# A minibinder on the surface of an N-acetyltransferase domain

The surface this binder covers centres on a helix where an exposed isoleucine sits among polar and acidic side chains, with loops bordering the patch. It belongs to an N-acetyltransferase domain-containing protein, and our 63-residue minibinder meets it with two helices. All structures and outcomes here are predictions, and none draws on a binding measurement.

Target sequence: MTTPIFETENLYLYPLKSIDSDQIQITFPQWEIVRYLAATFPWPYPSDGAYQYLNNIALPRSEEGKAWFWTIRHKKESNIIIGMISLSDQQDDNRGFWLTPKWQGNGYMTEASMIVTDFWFNTLNKSVLRVPKAKINFASKKISENSGMRLIATSKKQYIAGELDTELWEITKEEWNKKHPI

Starting binder: SEKDFKGISPEQLRRIKSFFEGLKKKGLSPEESQRKFEKIAETFGFSPEDAESLRKLLAAVFN

The two are predicted to dock like this:
């Protein structure tokens, strides 16, 4: 399944394209965006970090049908990438996102996560969604709580901000469809 | 410099400068960098005034 275009109340979600790397390179390398990302992300961010990630990881995995990536655009400024949301068919890390600080706190990531999570369960027919998150990443935790996810495990992992307590959250297709009926 | 921009924050300006410095370090020609700048200005919707001010500030980076 190719990555579809989505439209929400306030957002466009456009499939990631290689040309997006320039804008992402300018926008993504902000501490408030990256601090709770896995330490496998380079920091300080290389001058070609977005190019390398998109061309060597994100787009190839999308072509293999193992991942789906969207750029997030606000309808009022739709040329500007304000964030990303992704789905990955892999163990224990199925949905990731980031949003620029200016656009946080307005419910936009909730809008984006709802439509892509429904796609995961009801179009891609996946049975479970799991997301790891730093325990102190309260904004990400609130999104998981609001969507009906359950905490199933804890650990410690390396983030750009350092070693942090980590929570693994889960929701099943059945739980999703019960909480979010069509 | 940074005070001369209406639609570009100081932090955004620093990231744009760093982006073009990285392109030069990787060997992009001044002509290629100029074309990328014009695409970026269009994408971000910079005002004509902000785009011209930024173009001048980046001139040393392009060359």

On helix 1 of the starting binder, R15 hydrogen-bonds to the backbone of target I26 and rests against target I26 and Q30. Binder F19 lies over target D22, Q25 and I26, and binder K26 forms a salt bridge with target D48. On helix 2, binder K36 pairs with target D22, binder I40 touches target I26, and binder F44 covers target Q23 and I26.

Every substitution is in the binder. Each variant is built on the current lead, the best design so far, and compared with it.

## Helix 1 beside target I26 and Q30

Q: What happens to binding of the target when the binder carries R15->Y/K39->Y/T43->L?

A: Binding probably deteriorates sharply. Beforehand, binder R15 bonds to the target backbone, while on helix 2, K39 has no lasting contact and T43 only grazes target Q23, N79 and I80. The variant cannot be placed reliably on the target. Losing the arginine is a plausible cause, but the three substitutions cannot be separated. We keep the starting design.

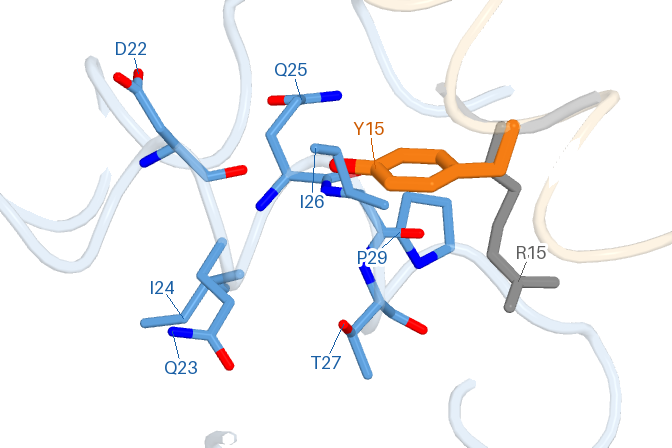
R15->Y, overlaid on the earlier design's pose near target Q25, I26 and P29, with the old side chain gray, the new one orange and target residues blue. Each close-up shows one of several predicted models, with close polar atoms joined by dashes; the description keeps to bonds found in a majority of the models.

Q: Is R15->E a neutral change as far as binding goes?

A: No, it is predicted to be highly detrimental, and the lead is unchanged. The contacts with target I26 and Q30 give way to an uncertain binding position. Glutamate cannot donate arginine's hydrogen bond to the backbone, and its short, negatively charged side chain is probably a poor cover for isoleucine.

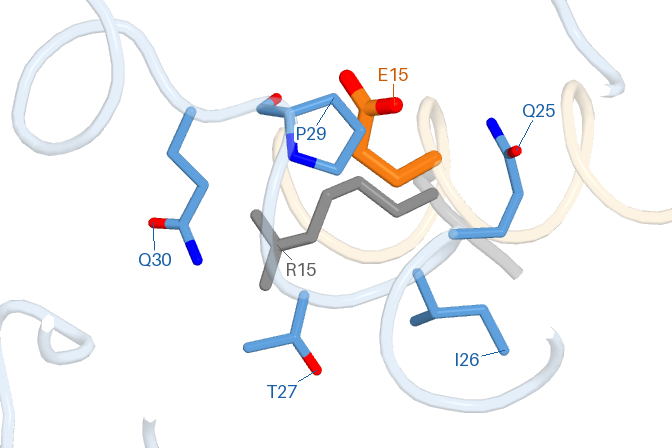
R15->E beside target I26, P29 and Q30.

Q: Can you help me understand how R15->M affects recognition of the target?

A: Recognition is expected to improve. Binder M15 gives up the backbone hydrogen bond but lies against target T27 and P29 as well as I26 and Q30. Elsewhere, binder R14 gains a hydrogen bond to the backbone of target P29, and binder K25 gains a salt bridge with target D48. A flexible, nonpolar chain may let the helix settle more snugly. This variant becomes the current lead.

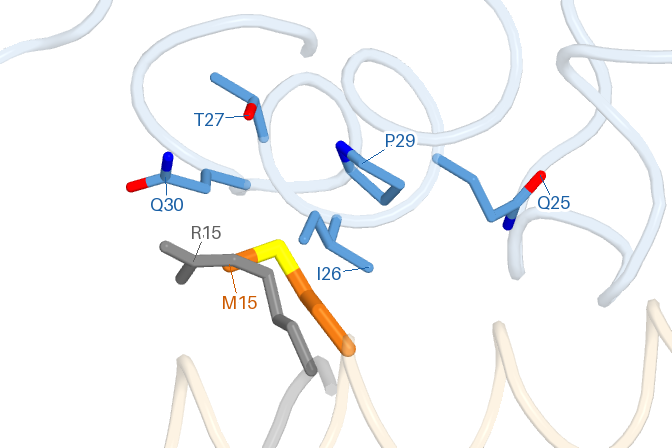
R15->M with target I26, T27, P29 and Q30.

## Helix 1 opposite target D48

Q: What happens to binding with K26->H?

A: Binding probably stays level. In the current lead, binder K26 forms its salt bridge with target D22 and leans on target Y51. Histidine keeps the Y51 contact and instead touches and hydrogen-bonds to target D48. One polar interaction seems to compensate for the other, and the lead retains lysine.

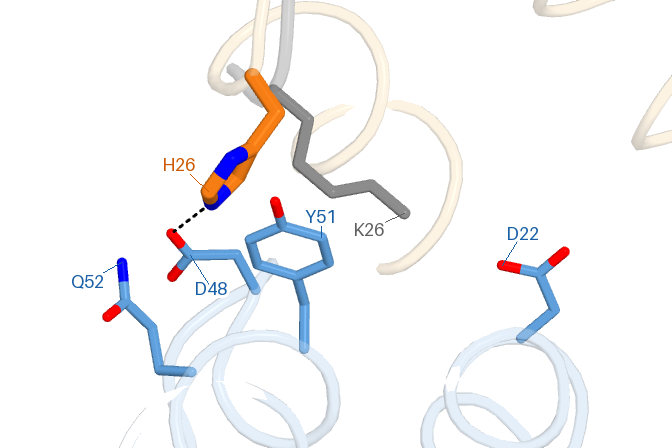
K26->H among target D22, D48 and Y51.

Q: Is the neighbouring substitution, K25->H, neutral for binding?

A: No, the predicted loss is large. Binder K25 rests against target D48 and pairs with its charge, whereas histidine makes no lasting contact with the target. Being shorter and mostly uncharged at neutral pH, it probably lacks both the reach and the attraction for that loop aspartate. Lysine stays.

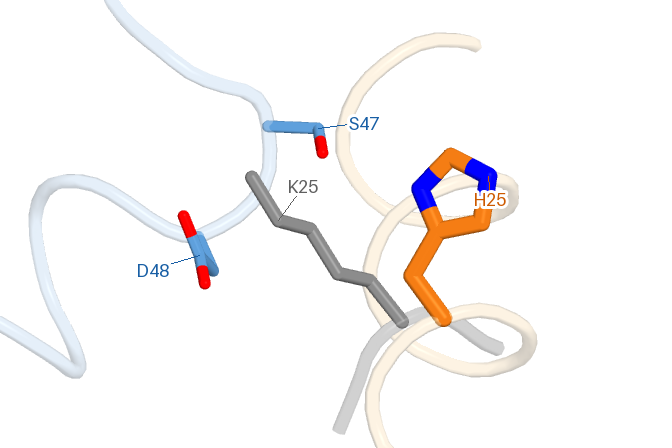
K25->H opposite target S47 and D48.

## Both helices around the target's central helix

Q: How does F19->N affect the binder's recognition of its target?

A: Recognition is predicted to suffer badly. Binder F19, on helix 1, spans target D22, Q25 and I26, and with asparagine no dependable arrangement of the complex emerges. A small polar amide presumably cannot replace the ring's broad nonpolar face, so we set this variant aside.

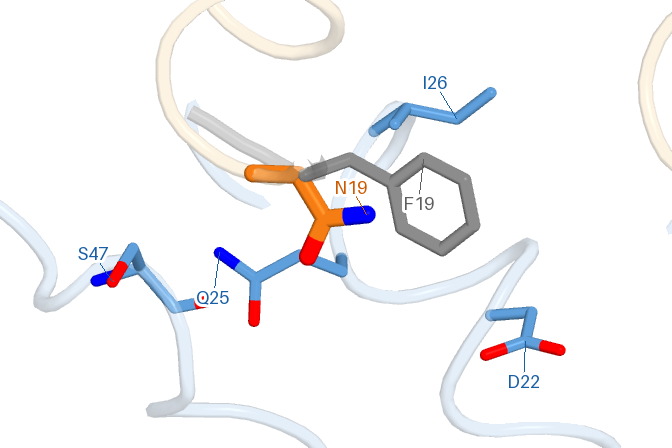
F19->N facing target D22, Q25 and I26.

Q: What becomes of binding when helix 2 carries F44->L?

A: Binding probably falls steeply, and the lead keeps phenylalanine. Binder F44 sits against target Q23 and I26, but the leucine variant has no well-defined position on the target. Since leucine is also hydrophobic, the site appears to depend on the ring's size or flat shape too.

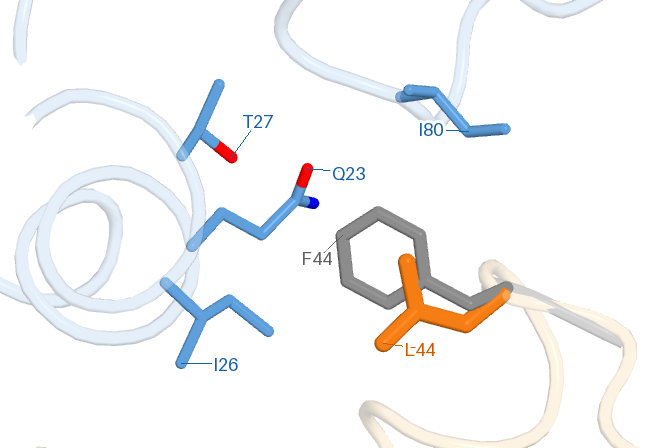
F44->L, overlaid on the earlier design's pose, with target Q23, I26, T27 and I80.

Q: Back on helix 1, is F19->W a neutral change?

A: No, it is predicted to be beneficial. Tryptophan preserves the contacts with target D22, Q25 and I26 and adds a hydrogen bond to D22. Its indole offers an aromatic face together with an NH donor, which likely suits a spot where isoleucine adjoins aspartate. The current lead now carries M15 and W19.

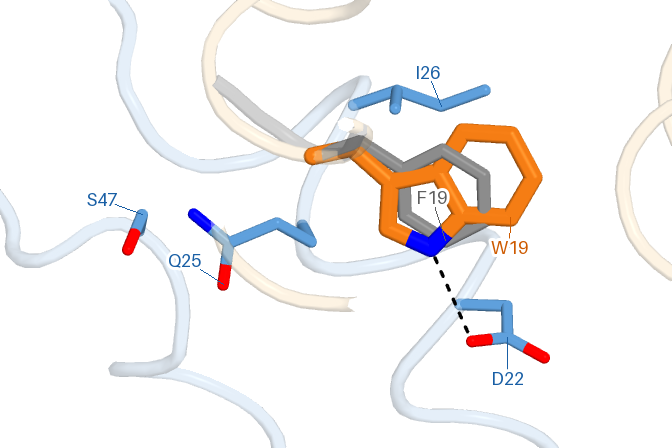
F19->W facing target D22, Q25 and I26.

Q: I wonder what T43->Y does to recognition of the target?

A: Predicted recognition looks essentially the same. At this helix 2 position, both threonine and tyrosine touch target N79, although in the variant binder I40 loses contact with target D22. The larger ring finds no additional partner, which may be why it brings no advantage. Threonine remains.

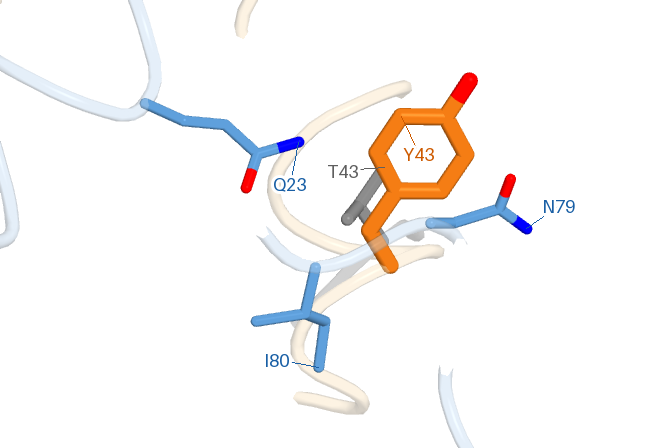
T43->Y near target Q23, N79 and I80.

## The target's P29 loop and the wider binding face

Q: What happens to binding when the binder carries M15->Y?

A: Binding probably deteriorates a great deal. Tyrosine still meets target I26, P29 and Q30, but methionine's contact with target T27 disappears, and binder I16 parts from target I26. A rigid ring may fit this spot less easily than a flexible chain and disturb the packing next door. The lead keeps methionine.

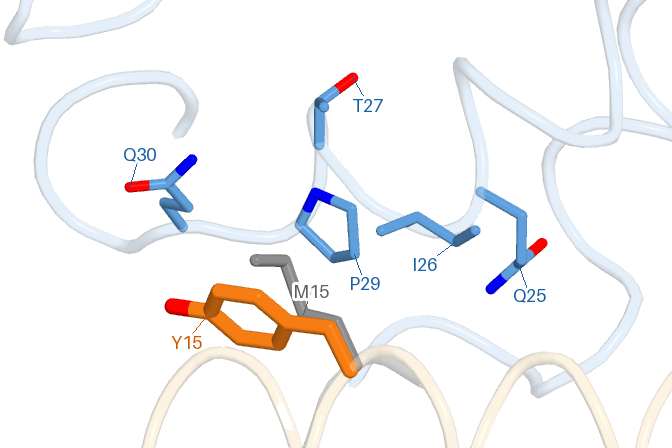
M15->Y with target I26, T27, P29 and Q30.

Q: Is E11->R neutral as far as binding goes?

A: No, it is computed to be detrimental. Binder E11, early in helix 1, lies against target Q30. Arginine keeps that contact while adding a hydrogen bond to Q30 and a salt bridge with target E32. These apparent gains do not explain the decline, and the substitution is not carried forward.

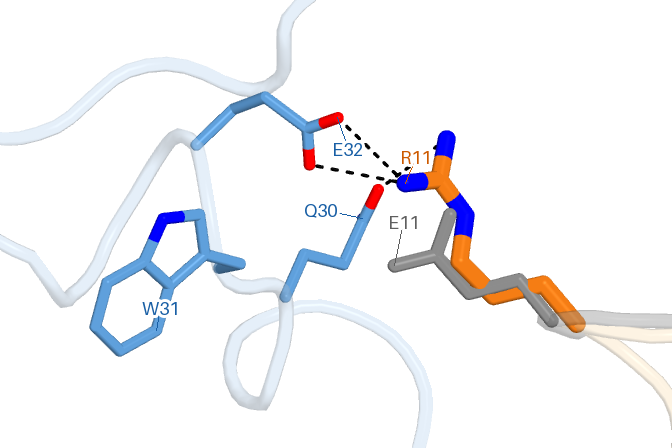
E11->R beside target Q30, W31 and E32.

Q: How should we expect M15->K/T43->E/F44->N to affect recognition?

A: We should expect it to suffer greatly. In the lead, binder M15 covers target I26, T27, P29 and Q30, binder T43 meets target N79, and binder F44 meets target Q23 and I26. The variant's placement is too uncertain to describe new contacts. Putting polar side chains in place of nonpolar ones around target I26 is a likely cause, though no single substitution can be blamed. The lead stands.

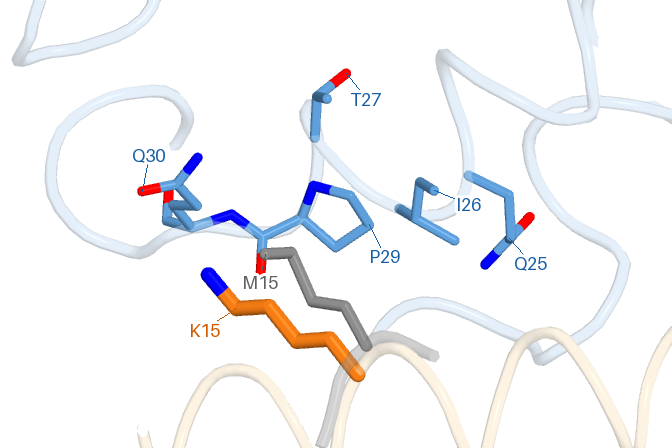
M15->K, overlaid on the earlier design's pose, near target I26, P29 and Q30.

Q: What happens to binding with M15->R/K26->Q/Q34->R?

A: Binding probably improves. Binder R15 regains its hydrogen bond to the backbone of target I26 and touches target I26, P29 and Q30, though the T27 contact goes. Binder Q26 leans on target Y51, as lysine does just before the change. Position 34, on helix 2, has no persistent target contact with either side chain.

Recall that methionine outperforms arginine in the starting design. Here arginine has different company, including binder W19, and the contacts do not reveal which substitution brings the gain. All three pass into the current lead.

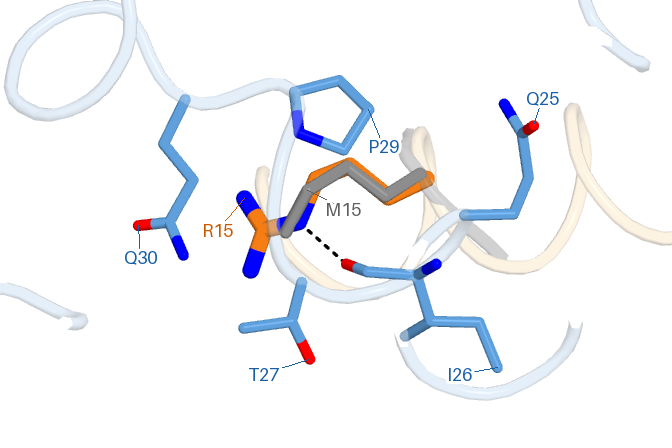
M15->R with target I26, T27, P29 and Q30.

## Around the target's S47 and N79 loops

Q: Is E21->D a neutral change for binding?

A: Yes, it is predicted to be neutral. Binder E21, on helix 1, only brushes target S47, and aspartate does likewise. Shortening an acidic side chain probably matters little with so faint a contact. The lead keeps glutamate.

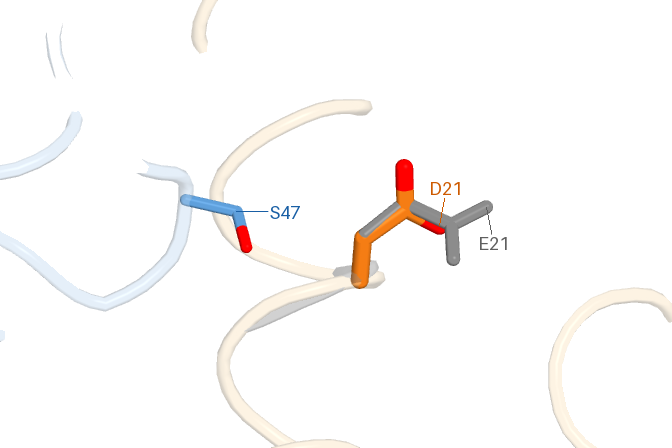
E21->D next to target S47.

Q: Could you explain the effect of E21->H on recognition?

A: Modelled recognition is about the same. Histidine skims target S47 just as glutamate does, suggesting that the negative charge here contributes little. The lead is again unchanged.

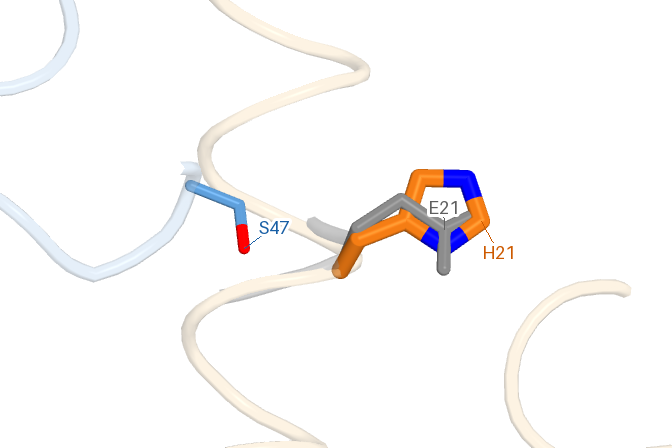
E21->H next to target S47.

Q: How does binding respond to T43->V on helix 2?

A: Binding probably holds level. Binder T43 now rests against target N79 and I80, and valine preserves both contacts. Valine has nearly the same shape with a methyl in place of the hydroxyl, so that hydroxyl seems dispensable. We stay with threonine.

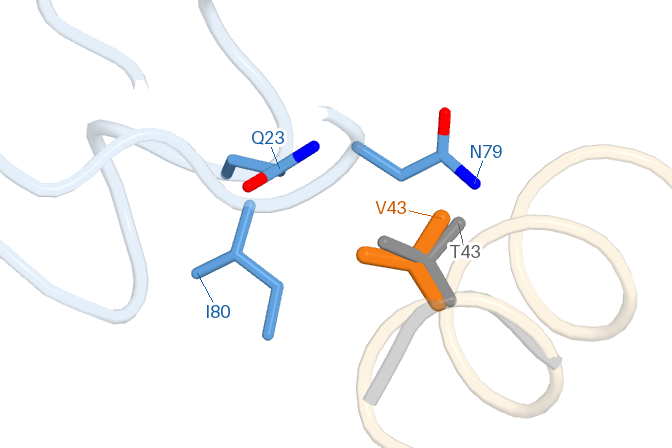
T43->V near target Q23, N79 and I80.

Q: Is G22->E neutral where binding is concerned?

A: No, it is expected to be strongly detrimental. Binder G22, on helix 1, lightly touches target S47 and D48, and the glutamate variant finds no convincing seat on the target. The added side chain could crowd that loop, be repelled by target D48, or both. Glycine stays.

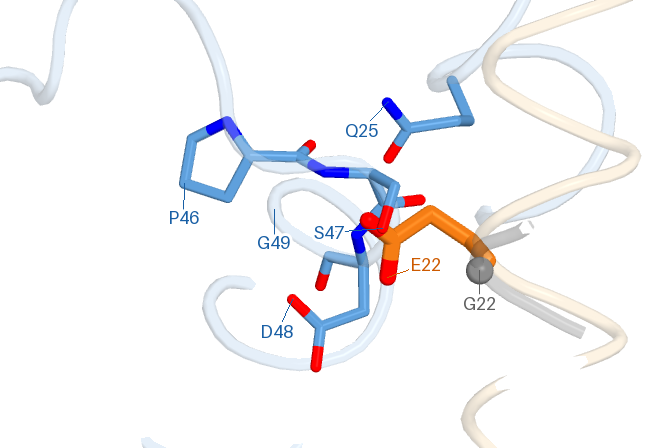
G22->E, overlaid on the earlier design's pose, with target P46, S47, D48 and G49.

Q: What does R15->K/W19->K/E21->Q mean for recognition of the target?

A: Recognition is predicted to suffer severely, so the lead stands. In that lead, binder R15 bonds to the backbone of target I26, binder W19 bonds to target D22 while covering Q25 and I26, and binder E21 grazes target S47. No trustworthy complex emerges for the variant. Losing the aromatic ring is a reasonable suspect, given F19->N and the tolerance at position 21, but these substitutions are not tested separately.

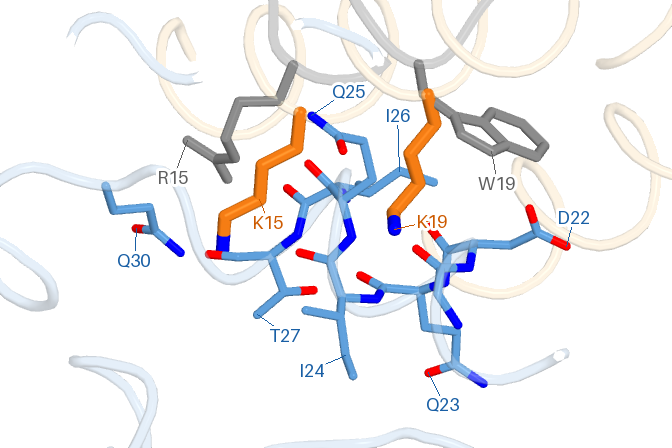
R15->K/W19->K, overlaid on the earlier design's pose, with target D22, Q25, I26 and Q30.

## The whole interface

The best design overall is the one produced by M15->R/K26->Q/Q34->R. Because position 15 returns to arginine, it differs from the start only by F19->W/K26->Q/Q34->R. It is predicted to bind far better than the start, with a confidently modelled interface.

Final binder: SEKDFKGISPEQLRRIKSWFEGLKKQGLSPEESRRKFEKIAETFGFSPEDAESLRKLLAAVFN

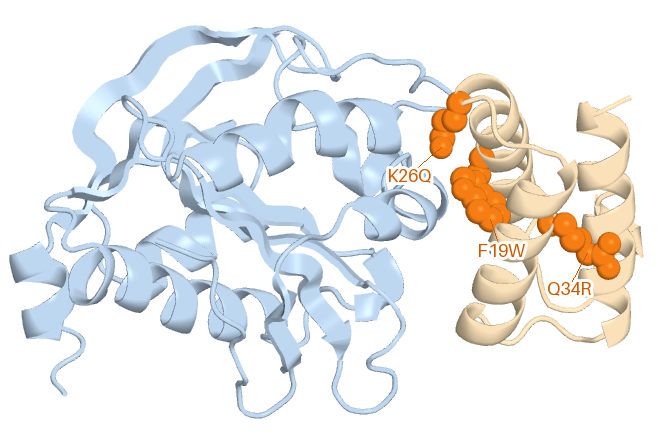
The whole final complex, with the target pale blue, the binder pale orange and the side chains that differ from the start as orange spheres.

What, then, does this target want? The predictions favor nonpolar cover around target I26, supplied by binder I16, W19, I40 and F44. Position 19 does best with tryptophan, which also bonds to target D22, and position 44 prefers phenylalanine to leucine. Position 15 favors methionine or arginine, long flexible chains that lie across target I26 and Q30.

Around that centre, the favored design pairs binder K25 with target D48 and binder K36 with target D22, although K36 is never varied. Binder positions 21, 26 and 43 allow some latitude.

The predictions argue against tyrosine or glutamate at binder position 15, giving up the rings at 19 or 44, replacing the lysine at 25 with histidine, and putting glutamate in place of the glycine at 22. They also disfavor arginine at 11, however attractive its extra polar contacts look.